# Fitting a minibinder to a MobA-like protein

The target is a MobA-like NTP transferase domain-containing protein from Halieaceae, possibly just one domain of it.

Target sequence: MRIGILMLAAGQSRRFGSDKRTAQLPSGNTLLRQSLQNALGSGLPVAVCVRPGEESLATAHGAQALVCTEADLGMGHSLAQGIVQLPPWDAVLIALADMPEIQPATFCTIARAIMPETICQPMYHERPGHPVGFSKHFFPALTALRGDVGARRVIEQQAAALIKIPLDDPGIVRDIDTPADLPPRPLST

Starting design, an 88-residue minibinder: QLSREMLDYLIEMIESFLEDTDDESEREALEALYEYLKNMEKQGITAETLREALKMVKKAKKSSKIYLLSYMEQVLKLILAKVEKKEQ

The binder rests on the target through two helices. From helix 1, L2, E5, M6 and Y9 cover the target's M115–E117 loop. From helix 4, Y67, Y71, Q74 and L78 lie along its I163–P166 strand, while V75 touches M115. Y71 and Q74 hydrogen-bond to the target backbone at A113 and K164, and K82 forms a salt bridge with E117.

Throughout, M1 and residues numbered above 100 are the target's, and all others are the binder's. Every structure and binding outcome here is computed, not measured. Each round mutates the working design, the best so far, and is compared with it.

## 1. What does S16E+V75A do?

It comes out ahead in the prediction and becomes the working design. In helix 1, glutamate forms a salt bridge with target R112, where serine had no steady contact. The smaller A75 still touches M115. The new charge pair may help, but neither mutation is tested alone.

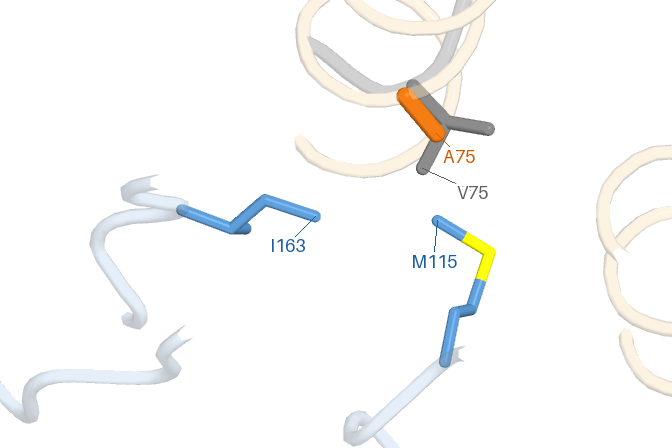
V75A beside target M115 and I163, with the old side chain gray, the new one orange and target residues blue. Dashes in these pictures mark polar contacts in a single prediction; the discussion ignores those that don't recur across predictions.

## 2. How does Y71Q+K82R fare?

It is predicted to bind much more weakly. Tyrosine lies against target A113, I163 and I165 and bonds to the A113 backbone, whereas glutamine only grazes A113 and I163. Both salt bridges, from positions 82 and 16, also disappear. A flexible polar side chain probably covers this hydrophobic patch poorly.

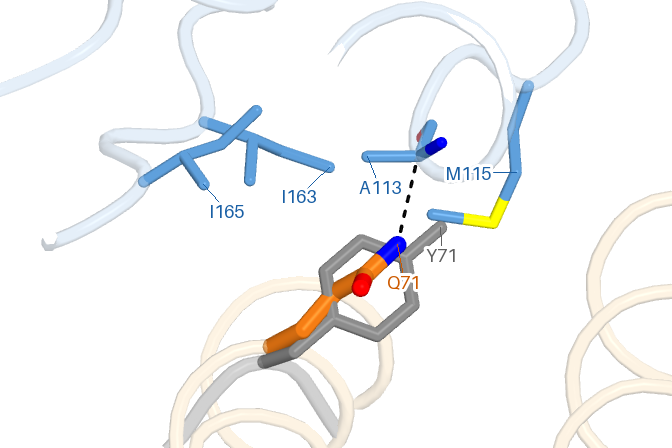
Y71Q with target A113, M115, I163 and I165.

## 3. What comes of E5L+M13F+M40I?

The combination is predicted to bind more tightly and is kept. L5 settles on target P116 and F13 on R112 and A113, where their predecessors made only glancing contact, although L2 leaves P116. Position 40, in helix 2, stays off the interface. Added nonpolar packing plausibly explains the gain.

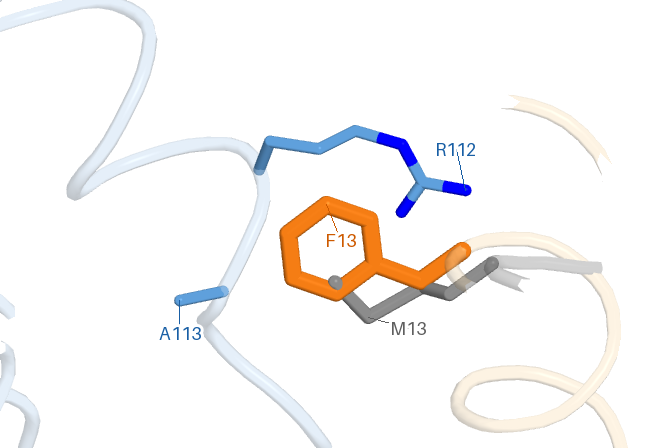
M13F with target R112 and A113.

## 4. What about F13Q+A75Y?

This pair falls far behind in the prediction. Q13 trades the ring's packing for a hydrogen bond to the target's R112 backbone, and Y75 reaches I163 as well as M115. Lost packing or crowding between the proteins could outweigh these additions.

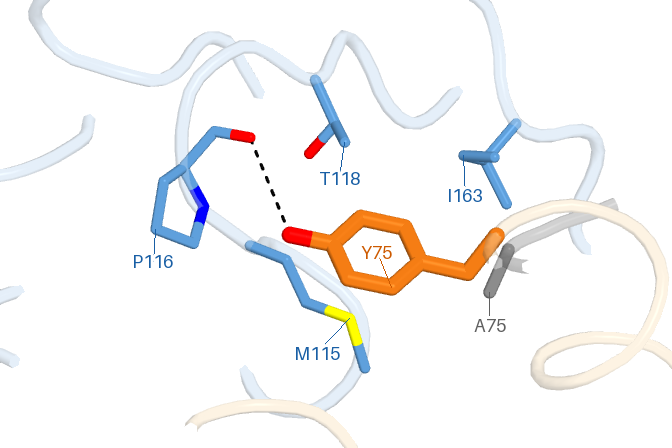
A75Y with target M115, P116, T118 and I163.

## 5. How does E12P+E16L+Q74M compare?

It is predicted to be very harmful. L16 and M74 still touch the target, but lose the R112 salt bridge and the K164 backbone bond, respectively. Y9 and A75 leave M115, despite new contacts from F13 and L78. Proline, which cannot donate a backbone hydrogen bond, may also distort helix 1.

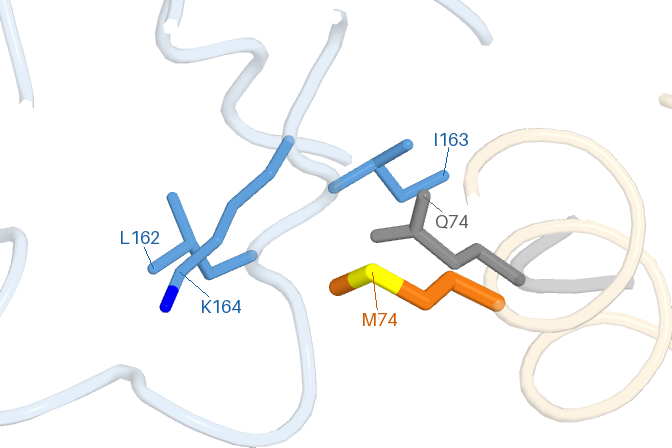
Q74M with target L162, I163 and K164.

## 6. What happens with F13M+Q74M?

Predicted binding is far weaker. The binder cannot be placed with confidence, so its new contacts are unknown. The mutations remove the ring lying on target R112 and A113 and the amide bonded to K164, and either loss could matter.

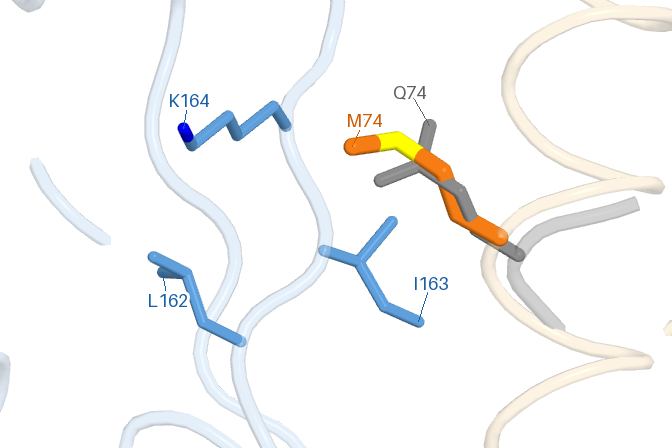
Q74M with target L162, I163 and K164.

## 7. Where does L10A+F13L+A75V land?

It lands behind in the prediction. L13 keeps target R112 but loses A113, suggesting that leucine covers this spot less well than phenylalanine. Position 10 still only brushes M115, and position 75 still rests against it. Elsewhere, L78 loses A161 and Q74 gains packing against K164.

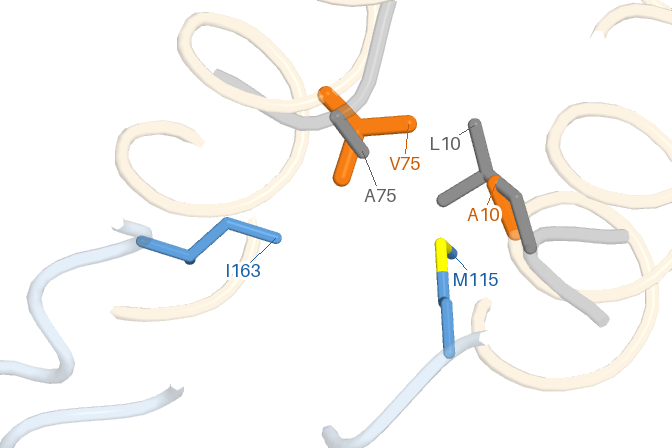
A75V and L10A with target M115 and I163.

## 8. What is the effect of L2N+Y9M+Y71F?

The variant is predicted to bind much more weakly. N2 gains a hydrogen bond to target E117, but M9 keeps only M115, losing M1 and P116. F71 trades I165 for M115 and, lacking a hydroxyl, cannot bond to the A113 backbone. That missing bond is one possible cause.

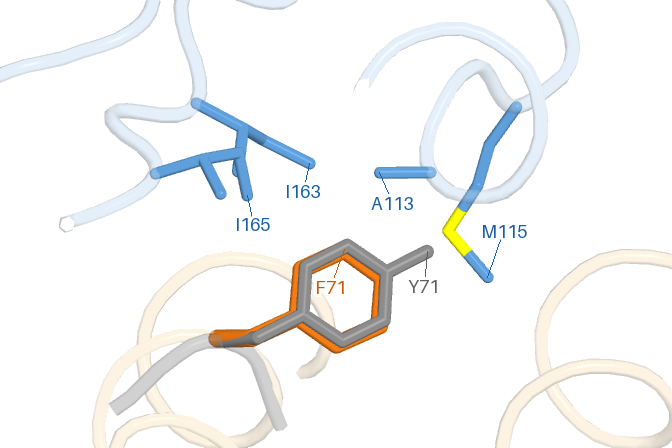
Y71F with target A113, M115, I163 and I165.

## 9. And L5M+Y71F?

This also comes out far behind in the prediction. M5 sits on target P116 as leucine does, and F71 retains all three of tyrosine's packing partners. The only contact lost is the hydrogen bond to A113, which points to the hydroxyl, though L5M may contribute.

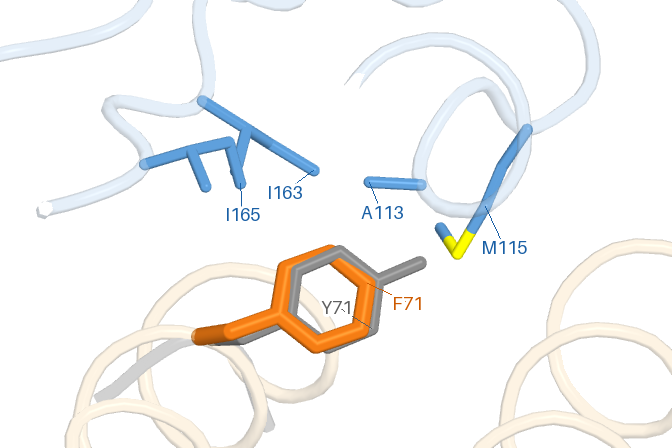
Y71F with target A113, M115, I163 and I165.

## 10. What does E12K+M56Y+L78I change?

Predicted binding stays about the same, and the working design stands. K12, in helix 1, and Y56, in helix 3, make no lasting target contact. I78 preserves leucine's hydrophobic packing and adds T118. E16 loses its salt bridge and Y71 loses I165, with no apparent net cost.

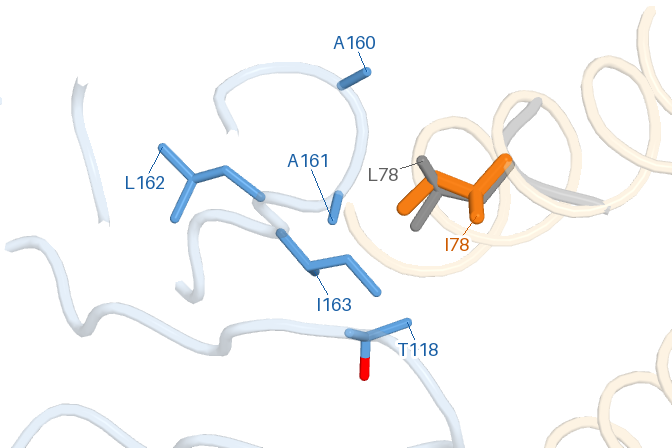
L78I with target T118 and A160–I163.

## 11. How does E26N+S63K turn out?

The pair is predicted to be harmless, but offers no gain and is not kept. These positions, in helices 2 and 3, lie off the interface before and after, which probably explains their tolerance.

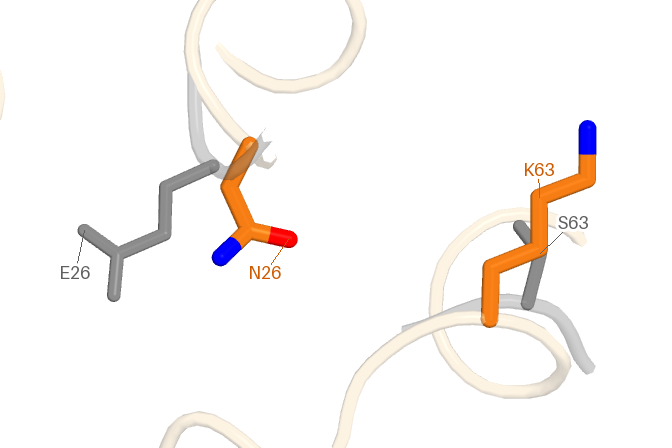
E26N and S63K, with no target residue near enough to draw.

## 12. What follows from Y9V+Y71E?

It is predicted to bind far more weakly, and no reliable arrangement of the complex emerges. Y9 normally covers target M1, M115 and P116, while Y71 bridges A113 and the strand. Both rings are gone, and a charge at 71 probably suits that nonpolar surface badly.

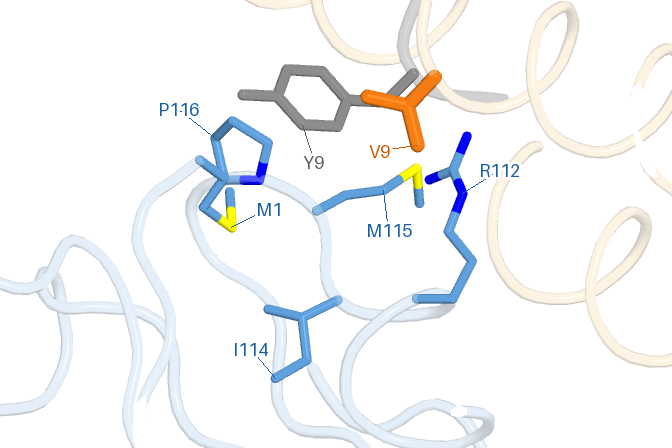
Y9V, laid onto the working design's pose, with target M1, R112 and I114–P116.

## 13. How does Y9F+L78P perform?

The prediction puts it far behind. F9 shifts from target M1 and P116 toward R112–I114, keeping M115. P78 swaps A161 for T118, while Y71 loses I165 and Q74 loses its backbone bond. These losses along helix 4 suggest that proline disturbs it.

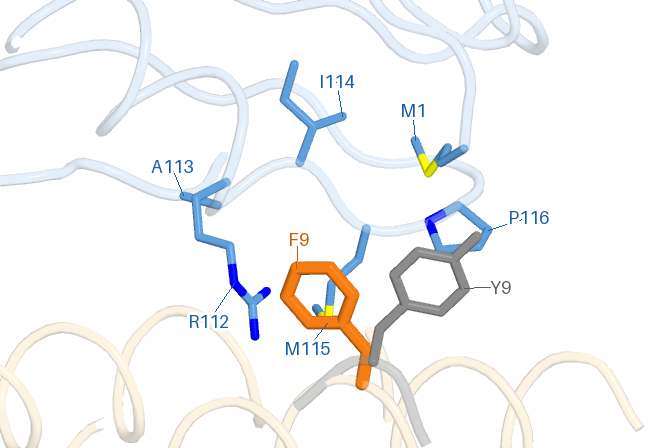
Y9F with target M1 and R112–P116.

## 14. What results from Y9V+F17L?

It is predicted to be helpful and becomes the working design. V9 touches only target M115, and position 17, in helix 1, remains off the interface. F13 gains T109 and I165, and L2 regains P116. Meanwhile L5 slips from P116, L78 leaves A161, and E16 loses its salt bridge.

Helix 1 may be settling into a better fit, though the contacts cannot assign credit. Since Y9V is tolerated here, Y71E is the likelier culprit in round 12.

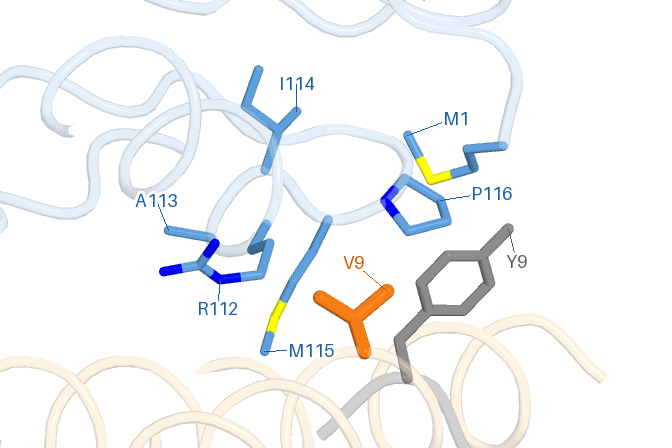
Y9V with target M1 and R112–P116.

## 15. What does L2I+L68F bring?

It comes out about level in the prediction and is set aside. I2 keeps leucine's contacts with target P116 and E117. In helix 4, F68 adds T109 and L167 to the existing I165 contact, so touching more residues need not improve predicted binding.

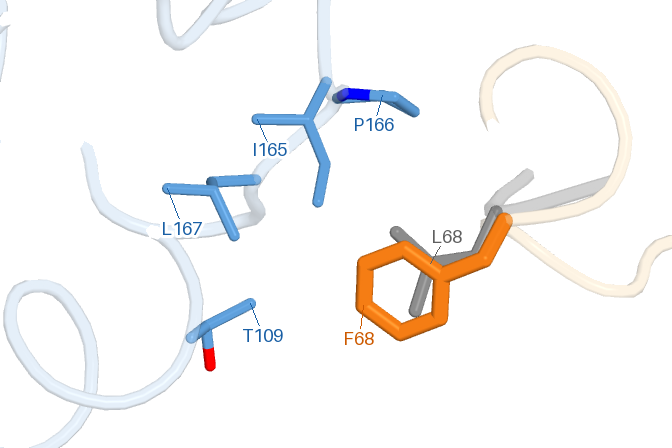
L68F with target T109 and I165–L167.

## 16. How about L5Y+L68I?

This pair is predicted to be strongly harmful. Y5 lies against target M1 and P116, which leucine at most grazes, and I68 keeps I165. E16 regains its salt bridge, but L2 loses E117 and F13 loses I165. The bulky tyrosine may displace helix 1, although the contacts do not clearly explain so large a drop.

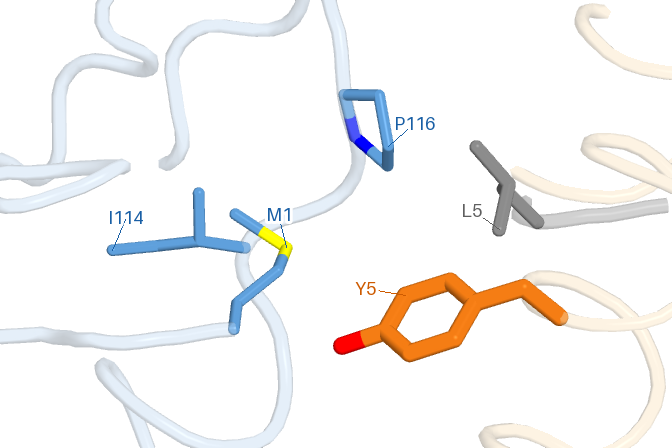
L5Y with target M1, I114 and P116.

## 17. What happens with D8A+L18I+S70V?

Predicted binding is essentially unchanged, so the mutations are not kept. Positions 8 and 18, in helix 1, stay clear of the target. V70, in helix 4, adds a nonpolar contact with P166 that brings no evident benefit.

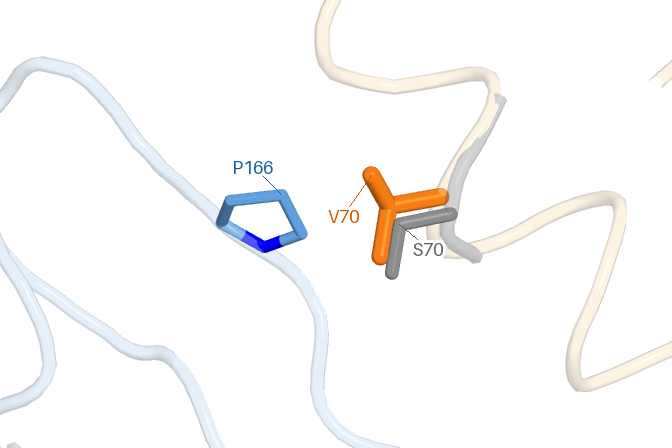
S70V with target P166.

## The resulting design

The best design comes from round 14 and carries E5L+Y9V+M13F+S16E+F17L+M40I+V75A. It is predicted to bind much more tightly than the start, with a confidently modelled interface.

Final sequence: QLSRLMLDVLIEFIEELLEDTDDESEREALEALYEYLKNIEKQGITAETLREALKMVKKAKKSSKIYLLSYMEQALKLILAKVEKKEQ

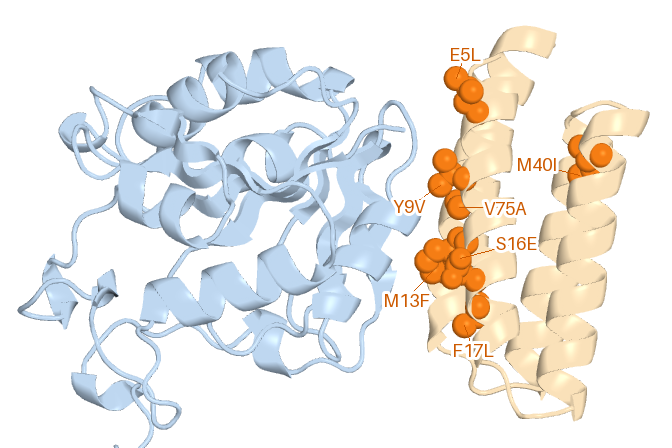
The final complex, with the target pale blue, the binder pale orange and side chains that differ from the start as orange spheres.

## What this target wants

Because mutations always come in groups, preferences at single positions are inferences.

Above all, the predictions favor tyrosine at binder position 71, its ring on target A113, I163 and I165 and its hydroxyl bonded to the A113 backbone. They also favor phenylalanine at 13, covering T109, R112, A113 and I165, and glutamine at 74, bonded to the K164 backbone. Every variant replacing one of these in the working design's Y71, F13 or Q74 comes out behind.

Around target M115, the favored side chains are nonpolar and modest in size: M6, V9 and A75. Leucine or isoleucine suits positions 2 and 78, while Y67 and L68 cover I165–L167. At the edges, K82 pairs with E117 and E16 lies against R112, although the latter salt bridge appears dispensable.

The predictions argue against proline within either binding helix, against replacing the key rings with polar side chains, and, more tentatively, against tyrosine at 5 or 75. They give no reason to trade a hydrogen bond to the target backbone for extra packing.